The binder, an antibody Fv, covers a long loop and neighboring helices on a Pseudomonas ATPase, possibly one domain of the full protein. This surface mixes acidic side chains with hydrophobic patches. Every structure and outcome here reflects a computational prediction, not a lab measurement.

Target: MRNFTVQYLFNGELRSHLFELKQEQLPVHEAALHLLELHFGDAENGLIMPPADASPEEIVQQAEVVGLTQIKVLD

Starting design: VH: EVQLVESGAEVKKPGASVKVSCKASGYTFTKFTMHWVRQAPGQRLEWMGWIIVSEGVTKYSQKFQDRVTITRDTSASTAYMELSSLRSEDTAIYYCARPIPYDRSVPSSHRLEALLYWGQGTLVTVSS VL: QSALTQPASVSGSPGQSITISCTGTSSNIGGKGAVSWFQQHPGKAPKLMLYDFSKRASGVSSRFSGSKSGNTASLTISGLQAEDEADYYCSSVDNLLNVVFGGGTKLTVL

Backbone model:
């Protein structure tokens, strides 16, 4: 397990969240997906989630559409 | 039973604003998006925008983004659409609509367009 | 604002089958946007008939079916009945989560 601190804006407000994950690195698009799940992972809100085959670029773009911007993974 | 009940018909002068309400019942209001769609007489449906009710996040059609504001009051289970700087071409029926529930069996596509429940529609007449 | 392209009108006789097309772009139907179909009778709100190209909404007759090929979705109504006479709209969603409707198709049952 590794700790990843993710800094981002949600609706323009600075937020920070700690993810504990079984991986060595956290790419920004995976951080975006975790943030989408954190904020919108309710089953009924799943209609705004990226498709299962979404590209890294599509995942970040969809996060931005729903107000998750300037996503940074801090070491 | 899911119901979306809109406010009554409105008559407005050019340059005024209108605020239409949509009271939801029969489901957990905060678990869905709400959409606003209008239809001018004899014309096609036009999507105006959506709101993610739980967070208040909005997306507006580029056509309306300068004049439309979509909001909600979660304690009243009510969504609102406000259109400002009204023109005669804004004469239309304004609908609120809620999408289908999430279907995990189809994870590979965007499905916000599947509007299952519709309000009865609110006629807004803009007369010059 | 771009719209999905539908024929303005379609007609058929009782018992026949008809197909209504809905053509979009690579950013919606040709990409990852699903398609829904709505039936609208005069003076009524639209009724969802199909979603995700081909899945029927609850209570919708199996006479209504749908398909997709490339940028085009199709609604097929078999065994036409008088009550099928209505306006039909398709809708999709683009990669920025904008919803888009087609221009509508008036179905006449002769």
């Amino acid at each position: 397990m590794r700790n990843f601190t993710v800094q981002y804006l949600f609706n323009g407000e600075l937020r920070s969240h700690l993810f504990e994950l079984k991986q060595e690195q956290l790419p920004v698009h995976e951080a975006a997906l975790h943030l989408l799940e954190l904020h919108f992972g309710d089953a009924e809100n799943g209609l705004i989630m990226p498709p299962a085959d979404a590209s890294p670029e599509e995942i970040v773009q969809q996060a931005e559409v729903v107000g998750l911007t300037q996503i940074k993974v801090l070491d | 039973e899911v119901q979306l009940v809109e406010s009554g018909a409105e008559v407005k002068k050019p340059g005024a604003s209108v605020k239409v309400s949509c009271k939801a019942s029969g489901y957990t209001f905060t678990k869905f998006t709400m959409h606003w769609v209008r239809q001018a007489p004899g014309q096609r449906l036009e999507w105006m925008g959506w709101i993610i009710v739980s967070e208040g996040v909005t997306k507006y059609s580029q056509k309306f983004q300068d004049r439309v504001t979509i909001t909600r009051d979660t304690s009243a289970s009510t969504a609102y659409m406000e259109l400002s700087s009204l023109r005669s071409e804004d004469t239309a029926i304004y609908y609120c609509a809620r999408p289908i529930p999430y279907d995990r069996s189809v994870p590979s596509s965007h499905r916000l367009e599947a509007l299952l429940y519709w309000g009865q529609g609110t006629l807004v007449t803009v007369s010059s | 604002q771009s719209a999905l392209t539908q024929p303005a009108s379609v007609s058929g006789s009782p018992g026949q089958s008809i197909t209504i097309s809905c053509t979009g772009t690579s950013s919606n139907i040709g990409g990852k946007g699903a398609v829904s179909w709505f039936q609208q009778h005069p003076g009524k709100a639209p009724k969802l008939m199909l979603y995700d190209f081909s899945k029927r909404a609850s209570g919708v007759s199996s006479r209504f079916s749908g398909s997709k090929s490339g940028n085009t979705a199709s609604l097929t109504i078999s065994g036409l009945q008088a009550e099928d006479e209505a306006d039909y709209y398709c809708s999709s969603v683009d990669n920025l989560l904008n919803v888009v409707f087609g221009g509508g198709t008036k179905l006449t049952v002769l």

Binder residues are marked HC (heavy chain) or LC (light chain), and unmarked residues are the target's. Numbering is sequential along each chain, not by an antibody scheme. Each trial modifies the incumbent, the best design so far, and is compared with it.

## Trial 1

With HC p.Phe32Tyr and HC p.Leu112His installed, the binder is predicted to be far superior. HC Tyr32 keeps phenylalanine's packing against Glu44 and adds a hydrogen bond, as its hydroxyl allows. HC His112 gives up leucine's contact with Ile48 and only grazes Gly46 and Leu47. Neither swap can be credited alone, and both carry forward.

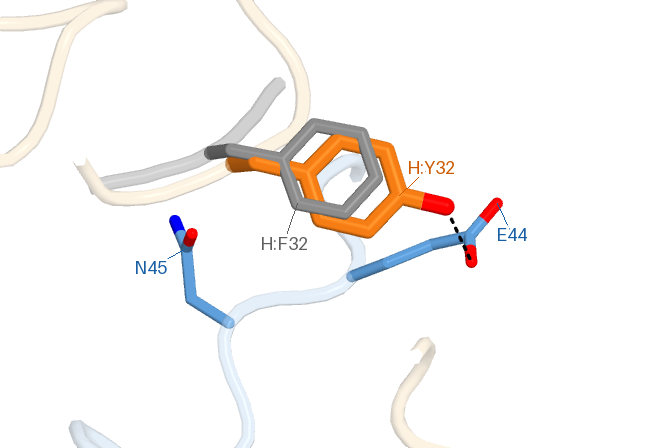
HC p.Phe32Tyr beside target Glu44 and Asn45, with the old side chain gray, the new one orange and target residues blue. These views use one predicted model apiece and draw its polar contacts as dashes; a bond that most other predictions lack is treated as absent in the text.

## Trial 2

The predicted effect of HC p.Tyr102Arg on binding is favorable. In CDR-H3, the tyrosine rests against Asn45 and Gly46. Arginine keeps those contacts and adds hydrogen bonds to the backbone of Gly41, Ala43 and Glu44. A long, positive hydrogen-bond donor plausibly suits this acidic loop. Although HC Tyr32 loses its hydrogen bond and HC Arg104 its salt bridge to Glu37, the swap joins the incumbent.

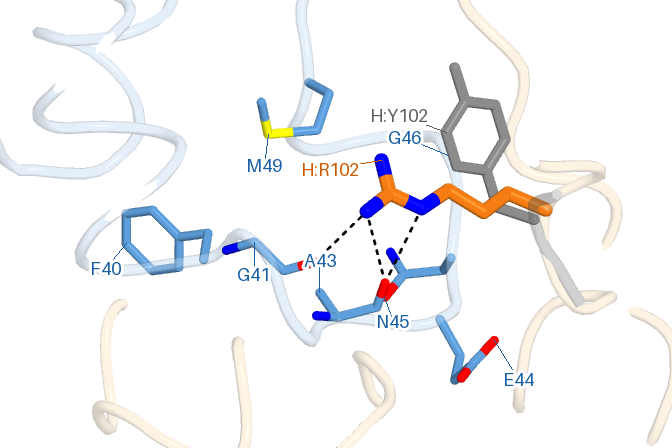
HC p.Tyr102Arg with target Gly41, Ala43, Glu44, Asn45 and Gly46.

## Trial 3

Here is what HC p.Leu116Gln and LC p.Val99Ile do: they raise predicted affinity. Neither position steadily touches the target, before or after. HC His112 and HC Glu113 gain hydrogen bonds to the Leu47 backbone, suggesting an indirect effect on how CDR-H3 sits. Both swaps are kept.

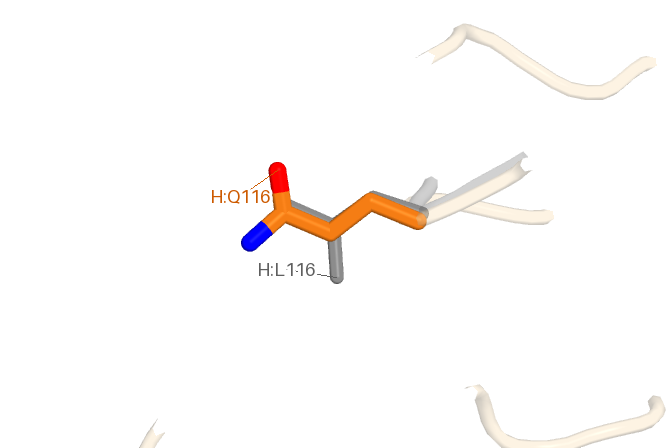
HC p.Leu116Gln, with no target residue near enough to draw.

## Trial 4

Set against the incumbent, the HC p.Tyr32Arg and LC p.Leu97Phe variant is predicted to bind far worse. HC Arg32 adds a salt bridge to Glu44, while HC Lys31 loses its hold there. LC Leu97 lies against Leu47, Gln62 and Val65, whereas the bulkier phenylalanine trades Leu47 for Gln61. Either swap could be responsible, and both are dropped.

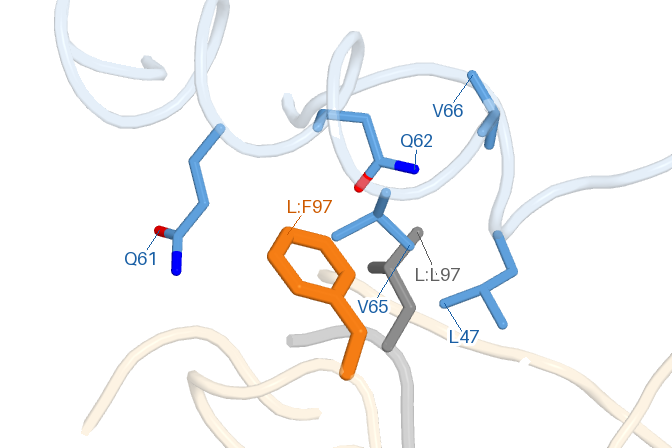
LC p.Leu97Phe with target Leu47, Gln61, Gln62 and Val65.

## Trial 5

For HC p.Lys59Val, modelled binding shows a loss relative to the incumbent. Both side chains touch Val65, so the direct contacts do not explain it. Nearby HC Trp50 shifts from Val65 to Ile48, hinting that the short, branched valine disturbs CDR-H2 packing. The lysine stays.

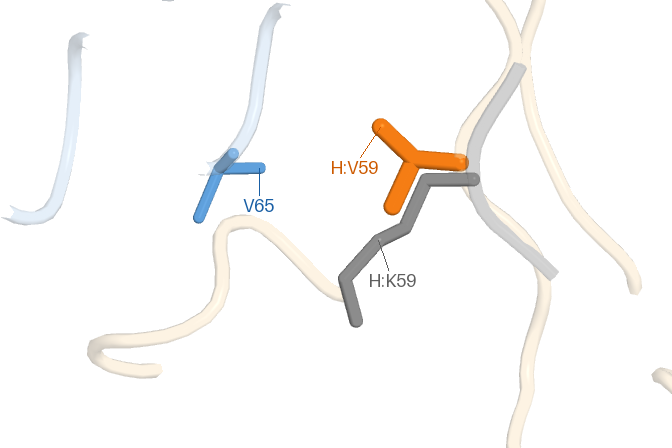
HC p.Lys59Val beside target Val65.

## Trial 6

The expected consequence of HC p.Arg102Lys with HC p.Arg111Gln is weakened binding. HC Lys102 keeps most of arginine's contacts but misses the Gly41 backbone, perhaps because an amine spans fewer acceptors than a guanidinium. HC Gln111 still touches Pro51 and adds hydrogen bonds to Leu47, Met49 and Gln62. Those extra bonds do not rescue the pair, which is discarded.

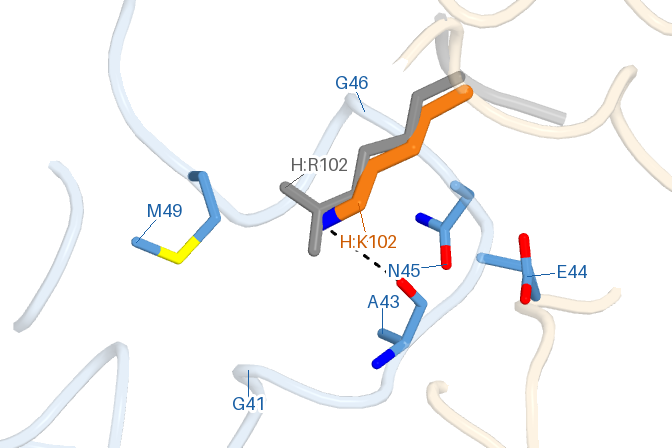
HC p.Arg102Lys with target Gly41, Ala43, Glu44, Asn45 and Gly46.

## Trial 7

With HC p.Ser108Gln in place, the binder is predicted to be roughly equivalent. The backbone bond to Ala52 persists, and the longer side chain reaches the Gly46 and Met49 backbone. Meanwhile LC Lys32 loses its salt bridge and hydrogen bond to Asp53, possibly offsetting the gain. The incumbent stands.

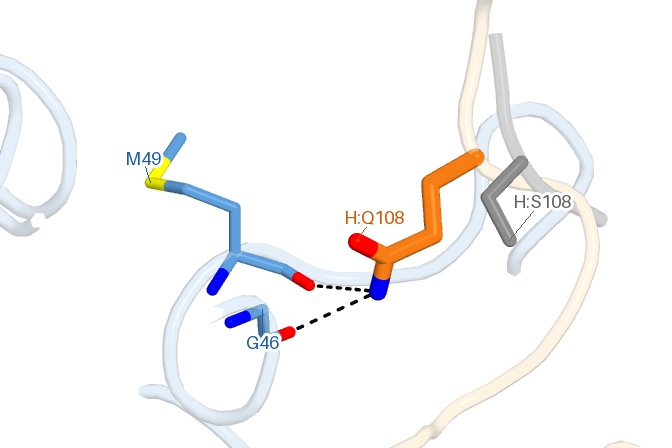
HC p.Ser108Gln near target Gly46 and Met49.

## Trial 8

The computed effect of HC p.Arg102Asp with HC p.Arg111Lys is unfavorable for binding. HC Asp102 loses the bonds to Gly41 and Ala43 and brings negative charge near Glu44. HC Lys111 keeps Pro51 and adds Gln62, while HC Thr33 lets go of Asn45. The charge reversal is a plausible but unisolated cause. Neither swap is kept.

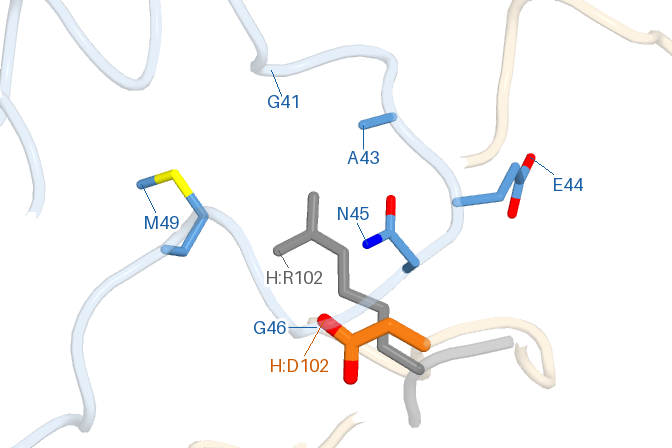
HC p.Arg102Asp with target Gly41, Ala43, Glu44, Asn45 and Gly46.

## Trial 9

Here is what HC p.Ser109Thr and LC p.Lys32Tyr do: they sharply lower predicted affinity. HC position 109 only brushes the target either way. In CDR-L1, LC Lys32 forms salt bridges with Asp53 and Glu58, bonds to the Asp53 backbone and rests on Pro51. Neutral tyrosine merely touches Glu58, so lost charge pairing is the likelier cause. Both swaps are dropped.

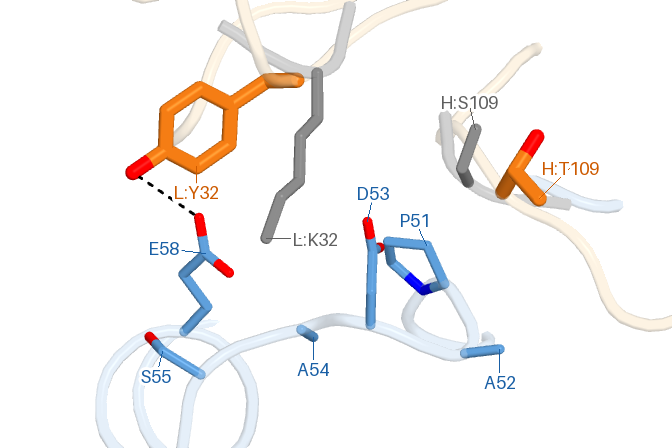
LC p.Lys32Tyr and HC p.Ser109Thr near target Pro51, Asp53 and Glu58.

## Trial 10

Compared with the incumbent, the HC p.Tyr32Phe and HC p.Arg102Tyr variant is predicted to bind about equally. Both swaps restore starting residues. HC Phe32 still lies against Glu44, and HC Tyr102 forfeits the bonds to Gly41 and Ala43. Salt bridges from HC Lys31 to Glu44 and HC Arg104 to Glu37 may compensate. The advantage of HC Arg102 thus seems to depend on context. The incumbent remains.

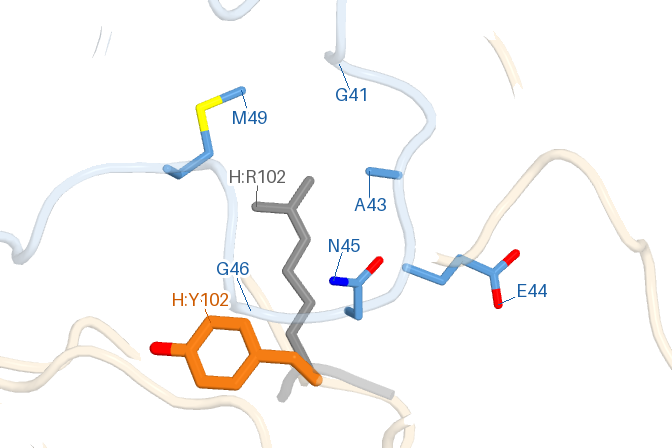
HC p.Arg102Tyr with target Gly41, Ala43, Glu44, Asn45 and Gly46.

## Trial 11

For HC p.Glu113Gln with LC p.Asn95Phe, modelled binding is about level with the incumbent. HC Gln113 keeps glutamate's hydrogen bond to Asn45 and its packing on Leu47, but loses the Leu47 backbone bond. LC position 95 only skims Gln61 with either residue. Neither swap is adopted.

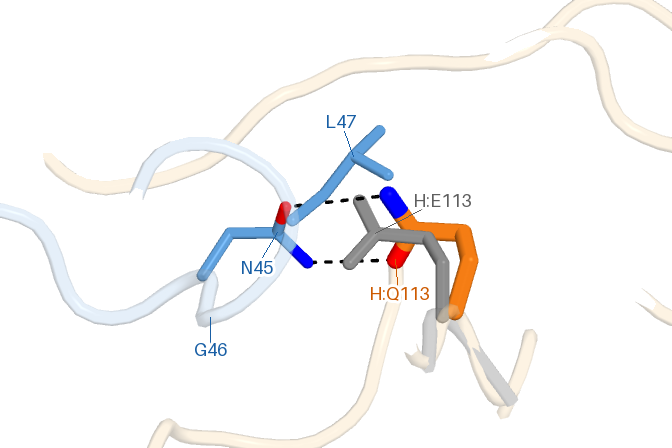
HC p.Glu113Gln beside target Asn45, Gly46 and Leu47.

## Trial 12

The expected consequence of HC p.Glu113Ala is essentially preserved binding. Alanine loses glutamate's hydrogen bonds to Asn45 and Leu47, leaving only packing on Leu47. Those bonds appear dispensable, though a new salt bridge from HC Arg111 to Glu58 may help cover the loss. The incumbent is unchanged.

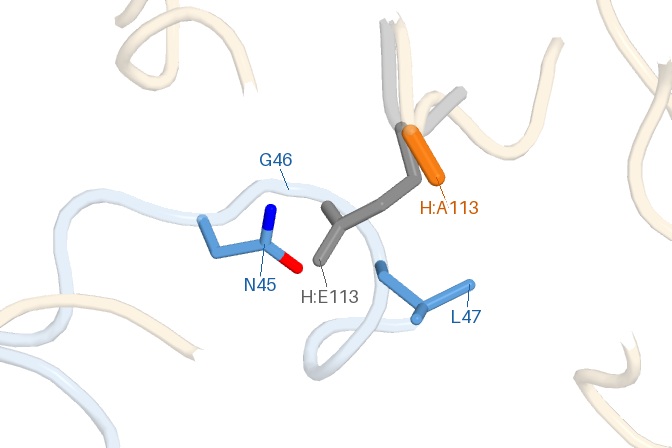
HC p.Glu113Ala beside target Asn45, Gly46 and Leu47.

## Trial 13

With HC p.Arg102Tyr and LC p.Lys32Asn installed, the binder is predicted to be inferior. HC Tyr102 again lacks the bonds to Gly41 and Ala43. LC Asn32 touches Pro51 and hydrogen-bonds to Glu58, but cannot replace lysine's salt bridges. Each swap removes a positive charge facing acidic surface, and either may contribute. Both are discarded.

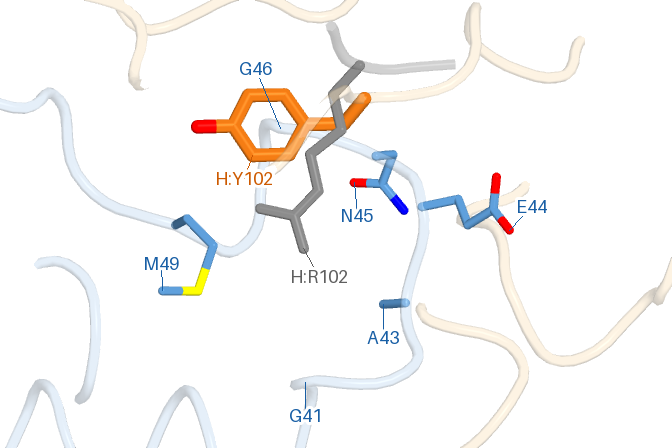
HC p.Arg102Tyr among target Gly41, Ala43, Glu44, Asn45, Gly46 and Met49.

## Trial 14

The computed effect of HC p.Glu55Val with LC p.Leu97Gln is strongly unfavorable for binding. HC Val55 touches Phe10 and Phe40, as the glutamate does. LC Gln97 hydrogen-bonds to Gln62 but loses Leu47, as does HC Trp50. A polar amide probably suits this hydrophobic patch poorly, though the swaps are not separated. Neither is kept.

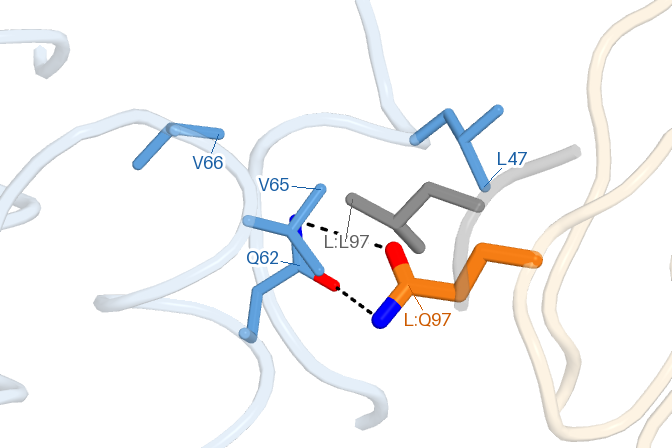
LC p.Leu97Gln with target Leu47, Gln62, Val65 and Val66.

## Trial 15

Here is what LC p.Leu97Tyr does alone: it greatly lowers predicted affinity. Tyrosine retains all of leucine's partners, adds Gln61 and hydrogen-bonds to Gln62. However, HC Trp50 loses Leu47 and HC Lys59 loses Val65, so the ring may nudge its neighbors out of place. With phenylalanine and glutamine also appearing in much poorer designs, the site seems to prefer a moderately sized aliphatic residue. The leucine stays.

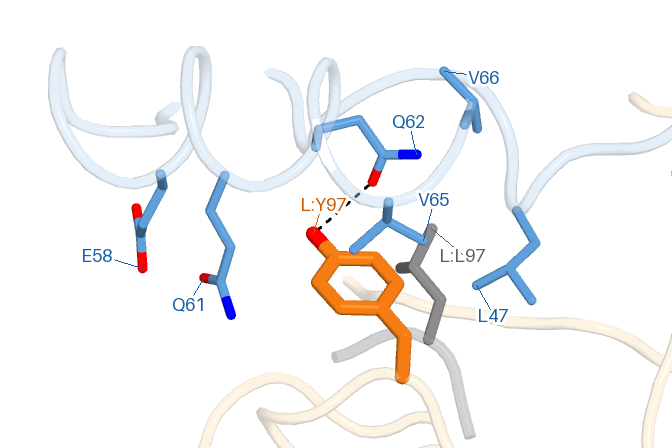
LC p.Leu97Tyr with target Leu47, Gln61, Gln62 and Val65.

## Trial 16

Weighed against the incumbent, the HC p.Ile52Thr and HC p.Glu113Tyr variant is predicted to bind about as well. HC Ile52 sits against Phe40, Ile48 and Val66, while the smaller threonine only grazes the first two. HC Tyr113 keeps just the packing on Leu47. The contacts do not explain why these losses are tolerated. The incumbent holds.

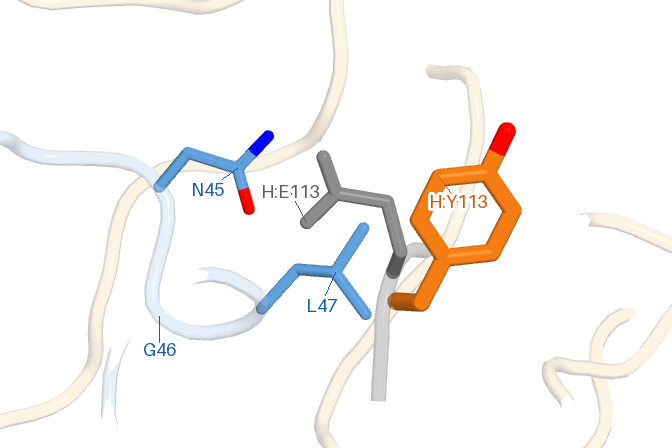
HC p.Glu113Tyr beside target Asn45, Gly46 and Leu47.

## Trial 17

For LC p.Lys32Pro with LC p.Leu96Phe, modelled binding falls far below the incumbent. LC Phe96 touches Gln61, as leucine does. LC Pro32 loses all contact with Asp53 and Glu58, and its rigid ring may also reshape CDR-L1. The missing lysine is again the likelier cause, and both swaps are dropped.

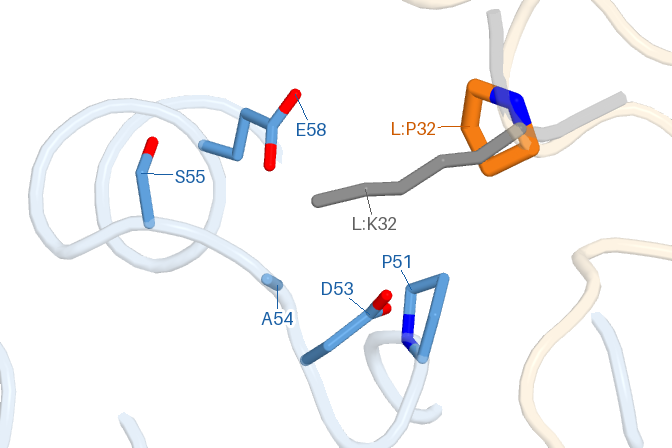
LC p.Lys32Pro near target Pro51, Asp53 and Glu58.

## The overall best

The best design is the incumbent from trial 3, carrying HC p.Phe32Tyr, p.Tyr102Arg, p.Leu112His and p.Leu116Gln, plus LC p.Val99Ile. It is predicted to bind far better than the start, with a confidently modelled interface.

Final design: VH: EVQLVESGAEVKKPGASVKVSCKASGYTFTKYTMHWVRQAPGQRLEWMGWIIVSEGVTKYSQKFQDRVTITRDTSASTAYMELSSLRSEDTAIYYCARPIPRDRSVPSSHRHEALQYWGQGTLVTVSS VL: QSALTQPASVSGSPGQSITISCTGTSSNIGGKGAVSWFQQHPGKAPKLMLYDFSKRASGVSSRFSGSKSGNTASLTISGLQAEDEADYYCSSVDNLLNIVFGGGTKLTVL

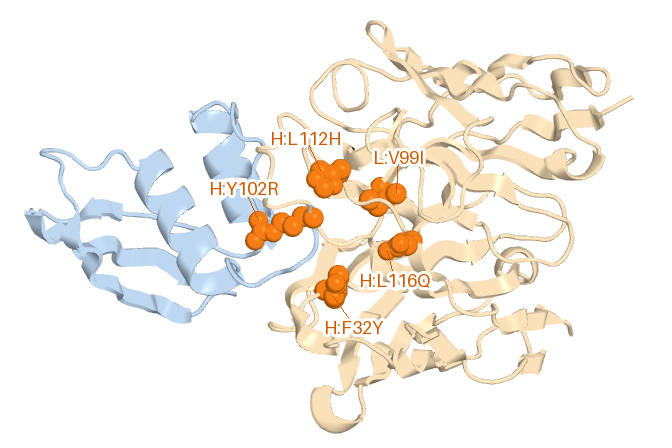
The final complex, with the target pale blue, the binder pale orange and side chains changed from the start as orange spheres.

## What the target wants

The predictions favor leucine at LC 97, against Leu47, Gln62 and Val65, and lysine at LC 32, between Asp53 and Glu58. Every design replacing either fares worse, although only tyrosine at LC 97 is tested alone. They also favor lysine over valine at HC 59, beside Val65.

Along the loop from Gly41 to Leu47, the predictions favor backbone hydrogen bonding, as supplied by HC Arg102 and HC His112, with an aromatic ring at HC 32 against Glu44. Tyrosine can serve at HC 102 when paired with HC Phe32. HC 108 tolerates glutamine, and HC 113 accepts varied side chains.

The models argue against aromatic or polar replacements at LC 97, loss of the positive charge at LC 32 and, less certainly, an acidic residue at HC 102. Extra hydrogen bonds alone do not reliably improve predicted binding, while swaps that never touch the target can.